The binder covers a largely nonpolar patch of a nuclear transport factor 2 family protein from Bacteroidota, a surface where helices, strands and a short loop come together.

Target sequence: MWLNGRSSTAPSGTKNSMPWMPSWRKSTNLPKTKNSVYFSAKRQYMETRLMIEAVLDIFIGADERDWDRCLRAFAPTVHLDYTSMAGGQPADLPAAAIVDAWKGFLPRFKATHHQLGNFTVSVKGEEAIVFFYGTATHYFPAGTGGNVWTVVGTYDAKLIQQDGRWKVSMLRLNLKYQDGNLALPELAGAAAS

The starting binder is a 63-residue minibinder: MKTEEEKRAIILMGIAYFLAFLYKYGMPEEDVIKQFRGSAEKYGLDFEKEKPRLKKEMKKYKR

In silico complex, binder last:
Amino acid sequence: MWLNGRSSTAPSGTKNSMPWMPSWRKSTNLPKTKNSVYFSAKRQYMETRLMIEAVLDIFIGADERDWDRCLRAFAPTVHLDYTSMAGGQPADLPAAAIVDAWKGFLPRFKATHHQLGNFTVSVKGEEAIVFFYGTATHYFPAGTGGNVWTVVGTYDAKLIQQDGRWKVSMLRLNLKYQDGNLALPELAGAAAS
Amino acid sequence: MKTEEEKRAIILMGIAYFLAFLYKYGMPEEDVIKQFRGSAEKYGLDFEKEKPRLKKEMKKYKR
């Protein structure tokens, strides 16, 4: 198991960020009344918000170079599928390895920006699928060919609950297109060396 | 049932796939090799034995 990765600290303990719905454990055997249906719907809405926030933490973390924020949003082992962009095959790998690889790649750009949106959530038991759109903009003043490389697609993320928090255990990119200076990653990497 | 070493080798292969993807998009070969070596060592695997798998994946994206 990957739990012994290079993470500088264990993720902070559970954070109670939902005062009126502190955890799924508050789903006690409430009567199935009209009020019970109302509380169930509120709980589900807040849970879906937390699932979306886990996804946002991955990409905000990467773009702000807050690697701990990025790492904490992943489950310890992640099924990663970027085959729509790279070919090859998907793989199960430790979250720390994903973050380390991004850490070795993304900072070559002066700025990166993942704009996410159009979220939908499908819950099945203790798991959920979050579907969303993503536009990844990479900026580097290259001096030739333009300064921006853009990757556009959709994502599927699987969420599981671990230690009272939603964690991403699968992330799949469904590439739609790329645009801009497709040589930018190499130009940015050469300048950094 | 897989041995613990086999489980670690499967993990390292997944890392190889992801590093080869980043290589396609401009990660320098020396950085790819460096990260893969660190991963192999972390999992107690012989880097020289495992390196051909990484090279095979990188070859798909030869630049």

All structures and changes in binding described here come from computational prediction, and none is measured in the laboratory. Each design is built on, and compared with, the best one so far, called the reference. Edits always refer to binder residues.

The first design, I11D+L19F+K42I, changes two positions in helix 1 and one in helix 2. The starting binder has no reliable placement on the target, so the old residues have no known partners. The variant is predicted to lose affinity. It cannot be placed reliably either, which leaves no contacts to explain the decline, and the starting binder remains the reference.

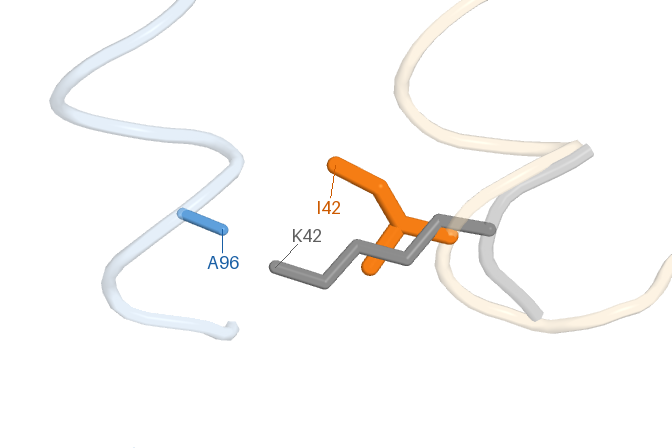
K42I near target A96, with the old binder laid onto the new pose; in all close-ups the old side chain is gray, the new one orange and target residues blue. Here and below, any dashes link polar atoms that lie close in one sampled model; the description keeps to bonds found in a majority of the models.

F18W+L22E+K24V alters three residues of helix 1, again with no established contacts. Predicted binding under these edits is impaired, and the position of the binder stays uncertain. A larger ring or a new negative charge may suit a nonpolar surface poorly, but the three effects cannot be separated.

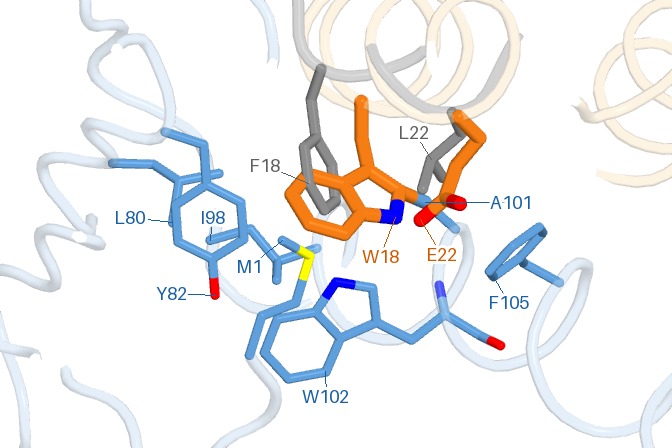
F18W and L22E with target L80, Y82, I98, A101, W102 and F105.

F18K alone replaces the aromatic ring, whose partners are unknown, with a flexible, positively charged chain. With F18K, the modelled complex seems more loosely bound. No dependable pose emerges. If this position faces nonpolar target residues, burying a lysine there would be costly.

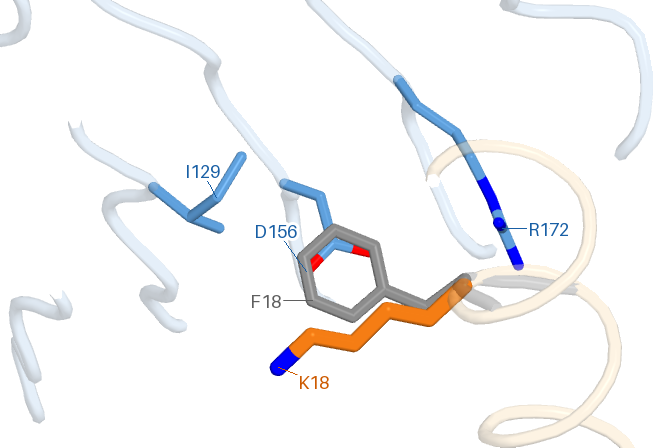
F18K with target I129, D156 and R172, the old binder laid onto the new pose.

F18L exchanges the same phenylalanine for a smaller, branched hydrocarbon. In silico, the variant's affinity improves greatly over the reference. The binder now adopts a well-defined pose, with its L18 resting against target L80, L93, I98 and A101. This aliphatic cluster probably accommodates leucine more readily than a rigid ring or a charge. F18L is carried forward.

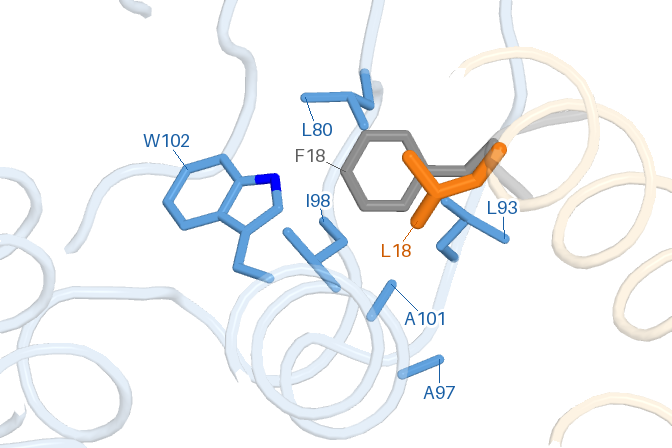
F18L among target L80, L93, A97, I98, A101 and W102.

L22A shortens a leucine one helical turn further along, which lies against target A101 and F105. The variant is expected to lose much of its affinity. The defined pose disappears, presumably because a methyl group cannot cover the nonpolar surface that leucine does. The reference keeps L22.

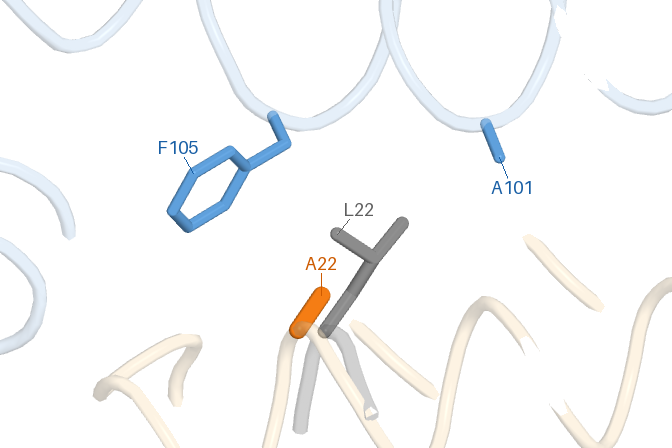
L22A beside target A101 and F105.

I11F puts an aromatic ring earlier in helix 1, where isoleucine contacts target P94. Computed binding under I11F is severely impaired. The binder again has no reliable placement, so the cause is uncertain, although a broad, rigid ring may fit poorly beside the proline. The edit is discarded.

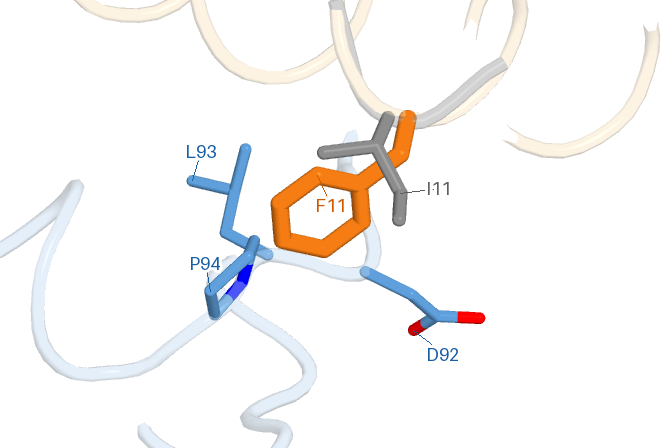
I11F near target D92, L93 and P94, with the variant laid onto the earlier design's pose.

F21G removes a helix 1 side chain that packs against target Y82, M85 and A86. With F21G, the predicted complex seems about as tightly bound as before. G21 only grazes target A86, and two other contacts lapse, binder L18 with target I98 and binder Y61 with target A86. The ring evidently offers little net benefit despite its contacts. With no clear gain, the reference retains F21.

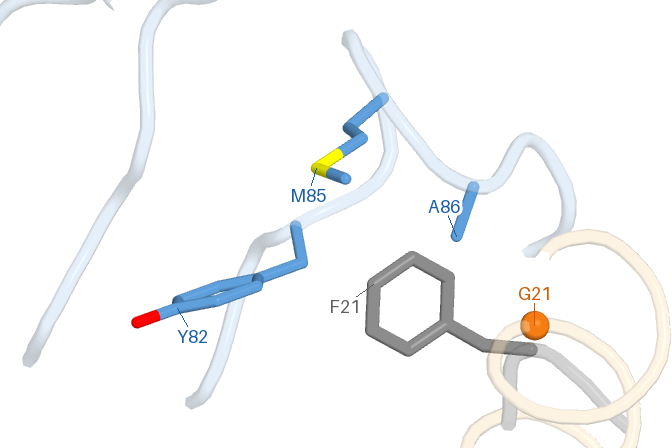
F21G beside target Y82, M85 and A86.

I11M replaces the isoleucine next to target P94 with a longer, unbranched side chain. In silico, the variant's affinity is on par with the reference. M11 keeps the P94 contact and reaches target T77, while binder I15 and Y43 also settle against P94. Methionine can probably bend to fit where phenylalanine cannot, but the extra contacts bring no evident advantage, and I11 stays.

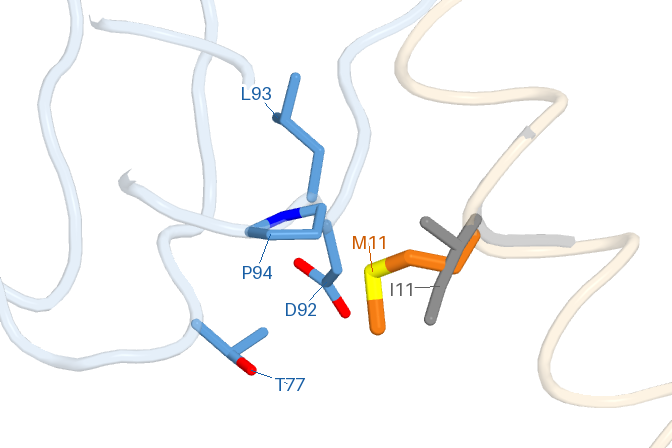
I11M with target T77, D92, L93 and P94.

M13F+F21M+K42S combines two edits in helix 1 with one in helix 2. Binder M13 has no persistent partner, F21 lies on target Y82, M85 and A86, and K42 brushes target A96. The variant is predicted to lose a great deal of affinity. Its pose is no longer defined, and no single edit can be blamed. Since glycine is tolerated at position 21, loss of that ring alone is an unlikely explanation. The reference is unchanged.

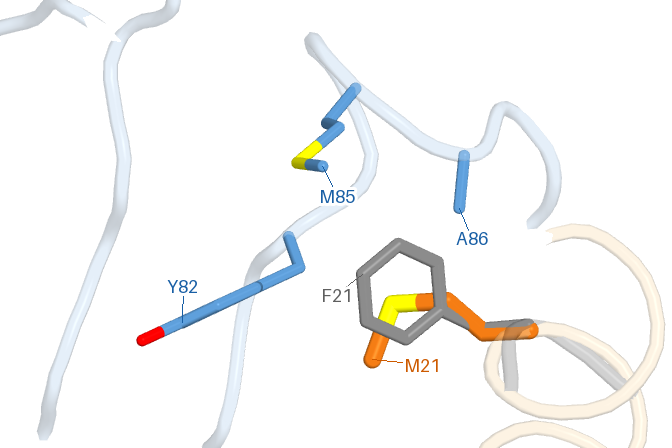
F21M beside target Y82, M85 and A86.

L19V shortens a helix 1 residue that makes only marginal contact with target A101. Modelled binding under L19V is strongly impaired. V19 has no lasting target contact, binder L18 parts from target L80, and binder Y43 gains contact with target P94. These small changes hardly account for so large an effect. L19 may help to hold the binder's helices in register, a role that the shorter, β-branched valine could fill poorly. Leucine is retained.

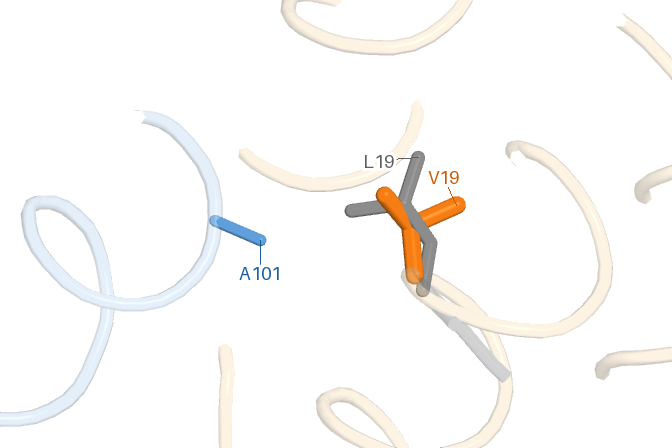
L19V near target A101.

A9E+Y43L+K55L makes one change in each of the three helices. Binder A9 and K55 make no consistent target contact, and Y43 just reaches target P94. With these edits, the computed complex seems more tightly bound. None of the new side chains engages the target steadily. Instead, binder Q35 gains a hydrogen bond to the backbone of target A101, and binder K42 forms a salt bridge with target D100. The edits may act indirectly by adjusting how helix 2 sits, though their individual shares are unknown. All three enter the reference.

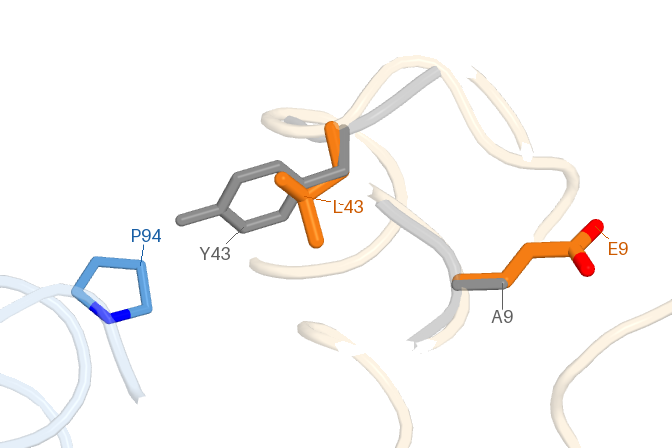
Y43L and A9E, with target P94.

F21G is now applied to this updated reference, in which the ring still lies against target Y82, M85 and A86. In silico, the variant's affinity improves over the reference. G21 again only skims target A86, and binder L18 loses its contact with target L80, so the contacts do not explain the gain. Removing bulk might let the surrounding helix seat more comfortably. The same edit is neutral in the earlier background, which suggests that its value depends on the rest of the binder. This time it is kept.

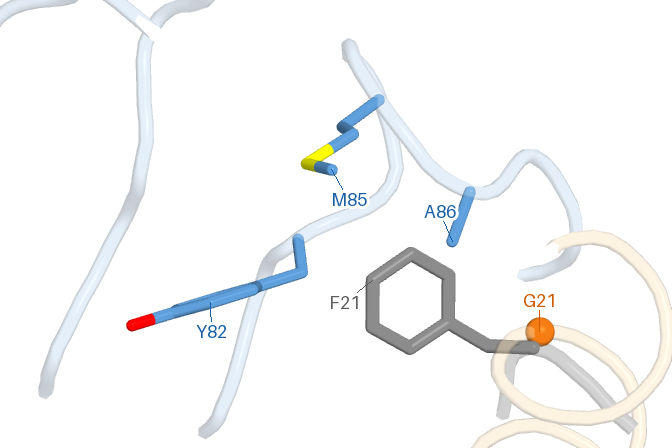
F21G in the updated reference, beside target Y82, M85 and A86.

Y17L replaces a helix 1 tyrosine that rests on Q89 in the target loop. The variant is expected to lose substantial affinity. L17 still touches Q89, but the hydrogen bond from binder Q35 to the backbone of target A101 is lost. The flat, partly polar tyrosine may suit glutamine better and help to set the angle of the whole binder. Y17 is retained.

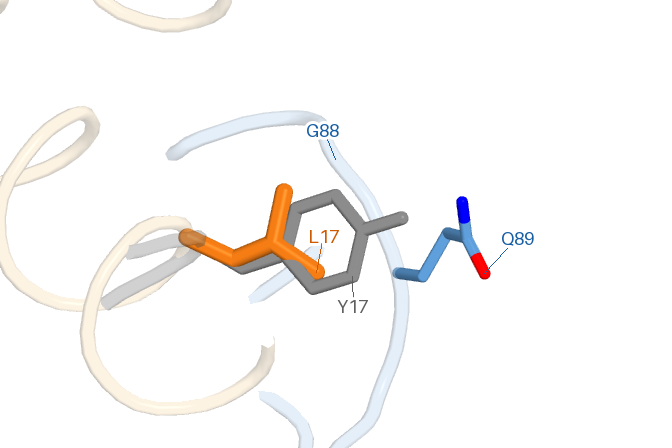
Y17L beside target G88 and Q89.

I15V+A20V+Y23W changes three residues of helix 1. Binder I15 contacts target A97, whereas A20 and Y23 have no stable partners on the target. Predicted binding under these edits is improved. V15 touches both L93 and A97 of the target, while V20 and W23 remain without steady contacts. Binder L18 regains target L80, and binder M27 meets target F105. Binder K24 moves its hydrogen bond from the backbone of target M85 to that of A86, and binder Y61 gives up its own bond to the A86 backbone. Helix 1 plausibly settles into a better fit, but no edit is tested alone. The set becomes the reference.

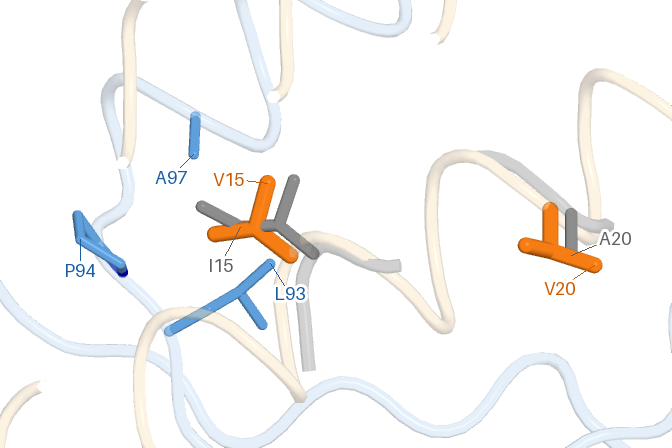
I15V and A20V, with target L93, P94 and A97.

L19F, here on its own, enlarges the leucine that lightly touches target A101. With L19F, the modelled complex seems far more loosely bound. F19 does pack against A101, but the pose shifts: binder V15 leaves target L93 and A97, and binder Q35 loses its hydrogen bond to the backbone of target D100. The ring probably pries the binder out of position. Together with L19V, this suggests a site sensitive to both size and shape, and the edit is rejected.

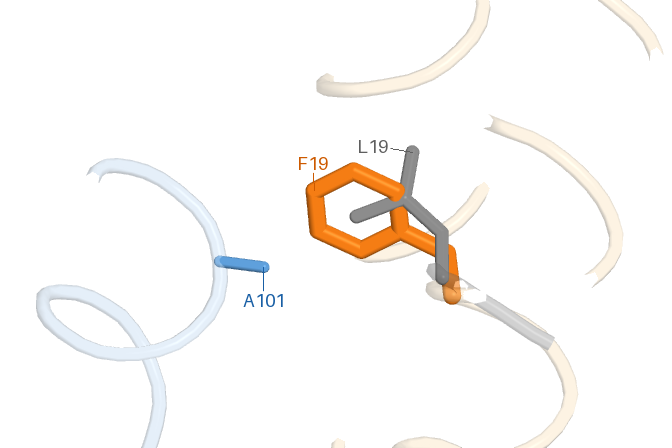
L19F beside target A101.

The best design overall carries A9E+I15V+F18L+A20V+F21G+Y23W+Y43L+K55L. It has a confidently modelled interface and is predicted to bind far better than the starting binder.

Its sequence is: MKTEEEKREIILMGVAYLLVGLWKYGMPEEDVIKQFRGSAEKLGLDFEKEKPRLLKEMKKYKR

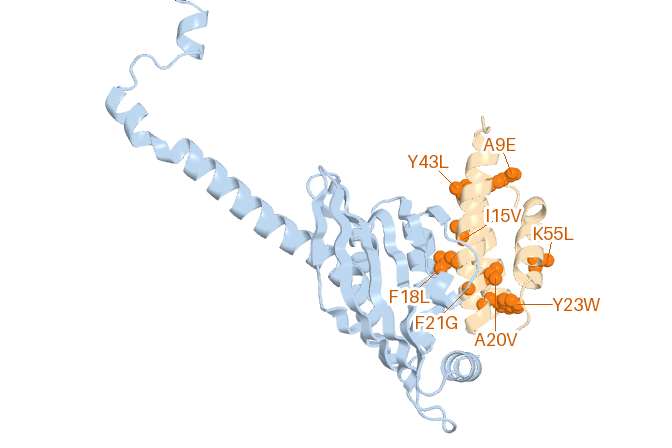
The final complex, with the target pale blue, the binder pale orange and side chains that differ from the start as orange spheres.

For this target, the predictions favor a binder helix with a row of medium-sized aliphatic side chains. Binder L18 sits at the center, against target L80, L93, I98 and A101, and L22 covers target A101 and F105. Binder V15 meets target L93 and A97, and either isoleucine or methionine at position 11 suits target P94. Tyrosine is preferred to leucine at binder position 17, over target Q89, and leucine is favored at 19 despite its slight direct contact. Position 21 needs no side chain.

Around this core, the model places several residues that are not tested individually. Binder Y25 packs against target M85, A86, F105 and W149 and hydrogen-bonds to Q178 and the M85 backbone, while binder M27 covers target G104 and F105. Binder K24 and Y61 bond to the target loop region through the backbones of A86 and G88, respectively, and the backbone of binder G26 bonds to target R108. From helix 2, binder Q35 reaches the backbone of target D100 and A101, and binder K42 pairs with the D100 side chain.

The predictions disfavor phenylalanine at binder positions 11, 18 and 19, lysine at 18, and shortening L19 to valine or L22 to alanine. They reward side chains that preserve the fit of the whole helix more consistently than those that simply add contacts.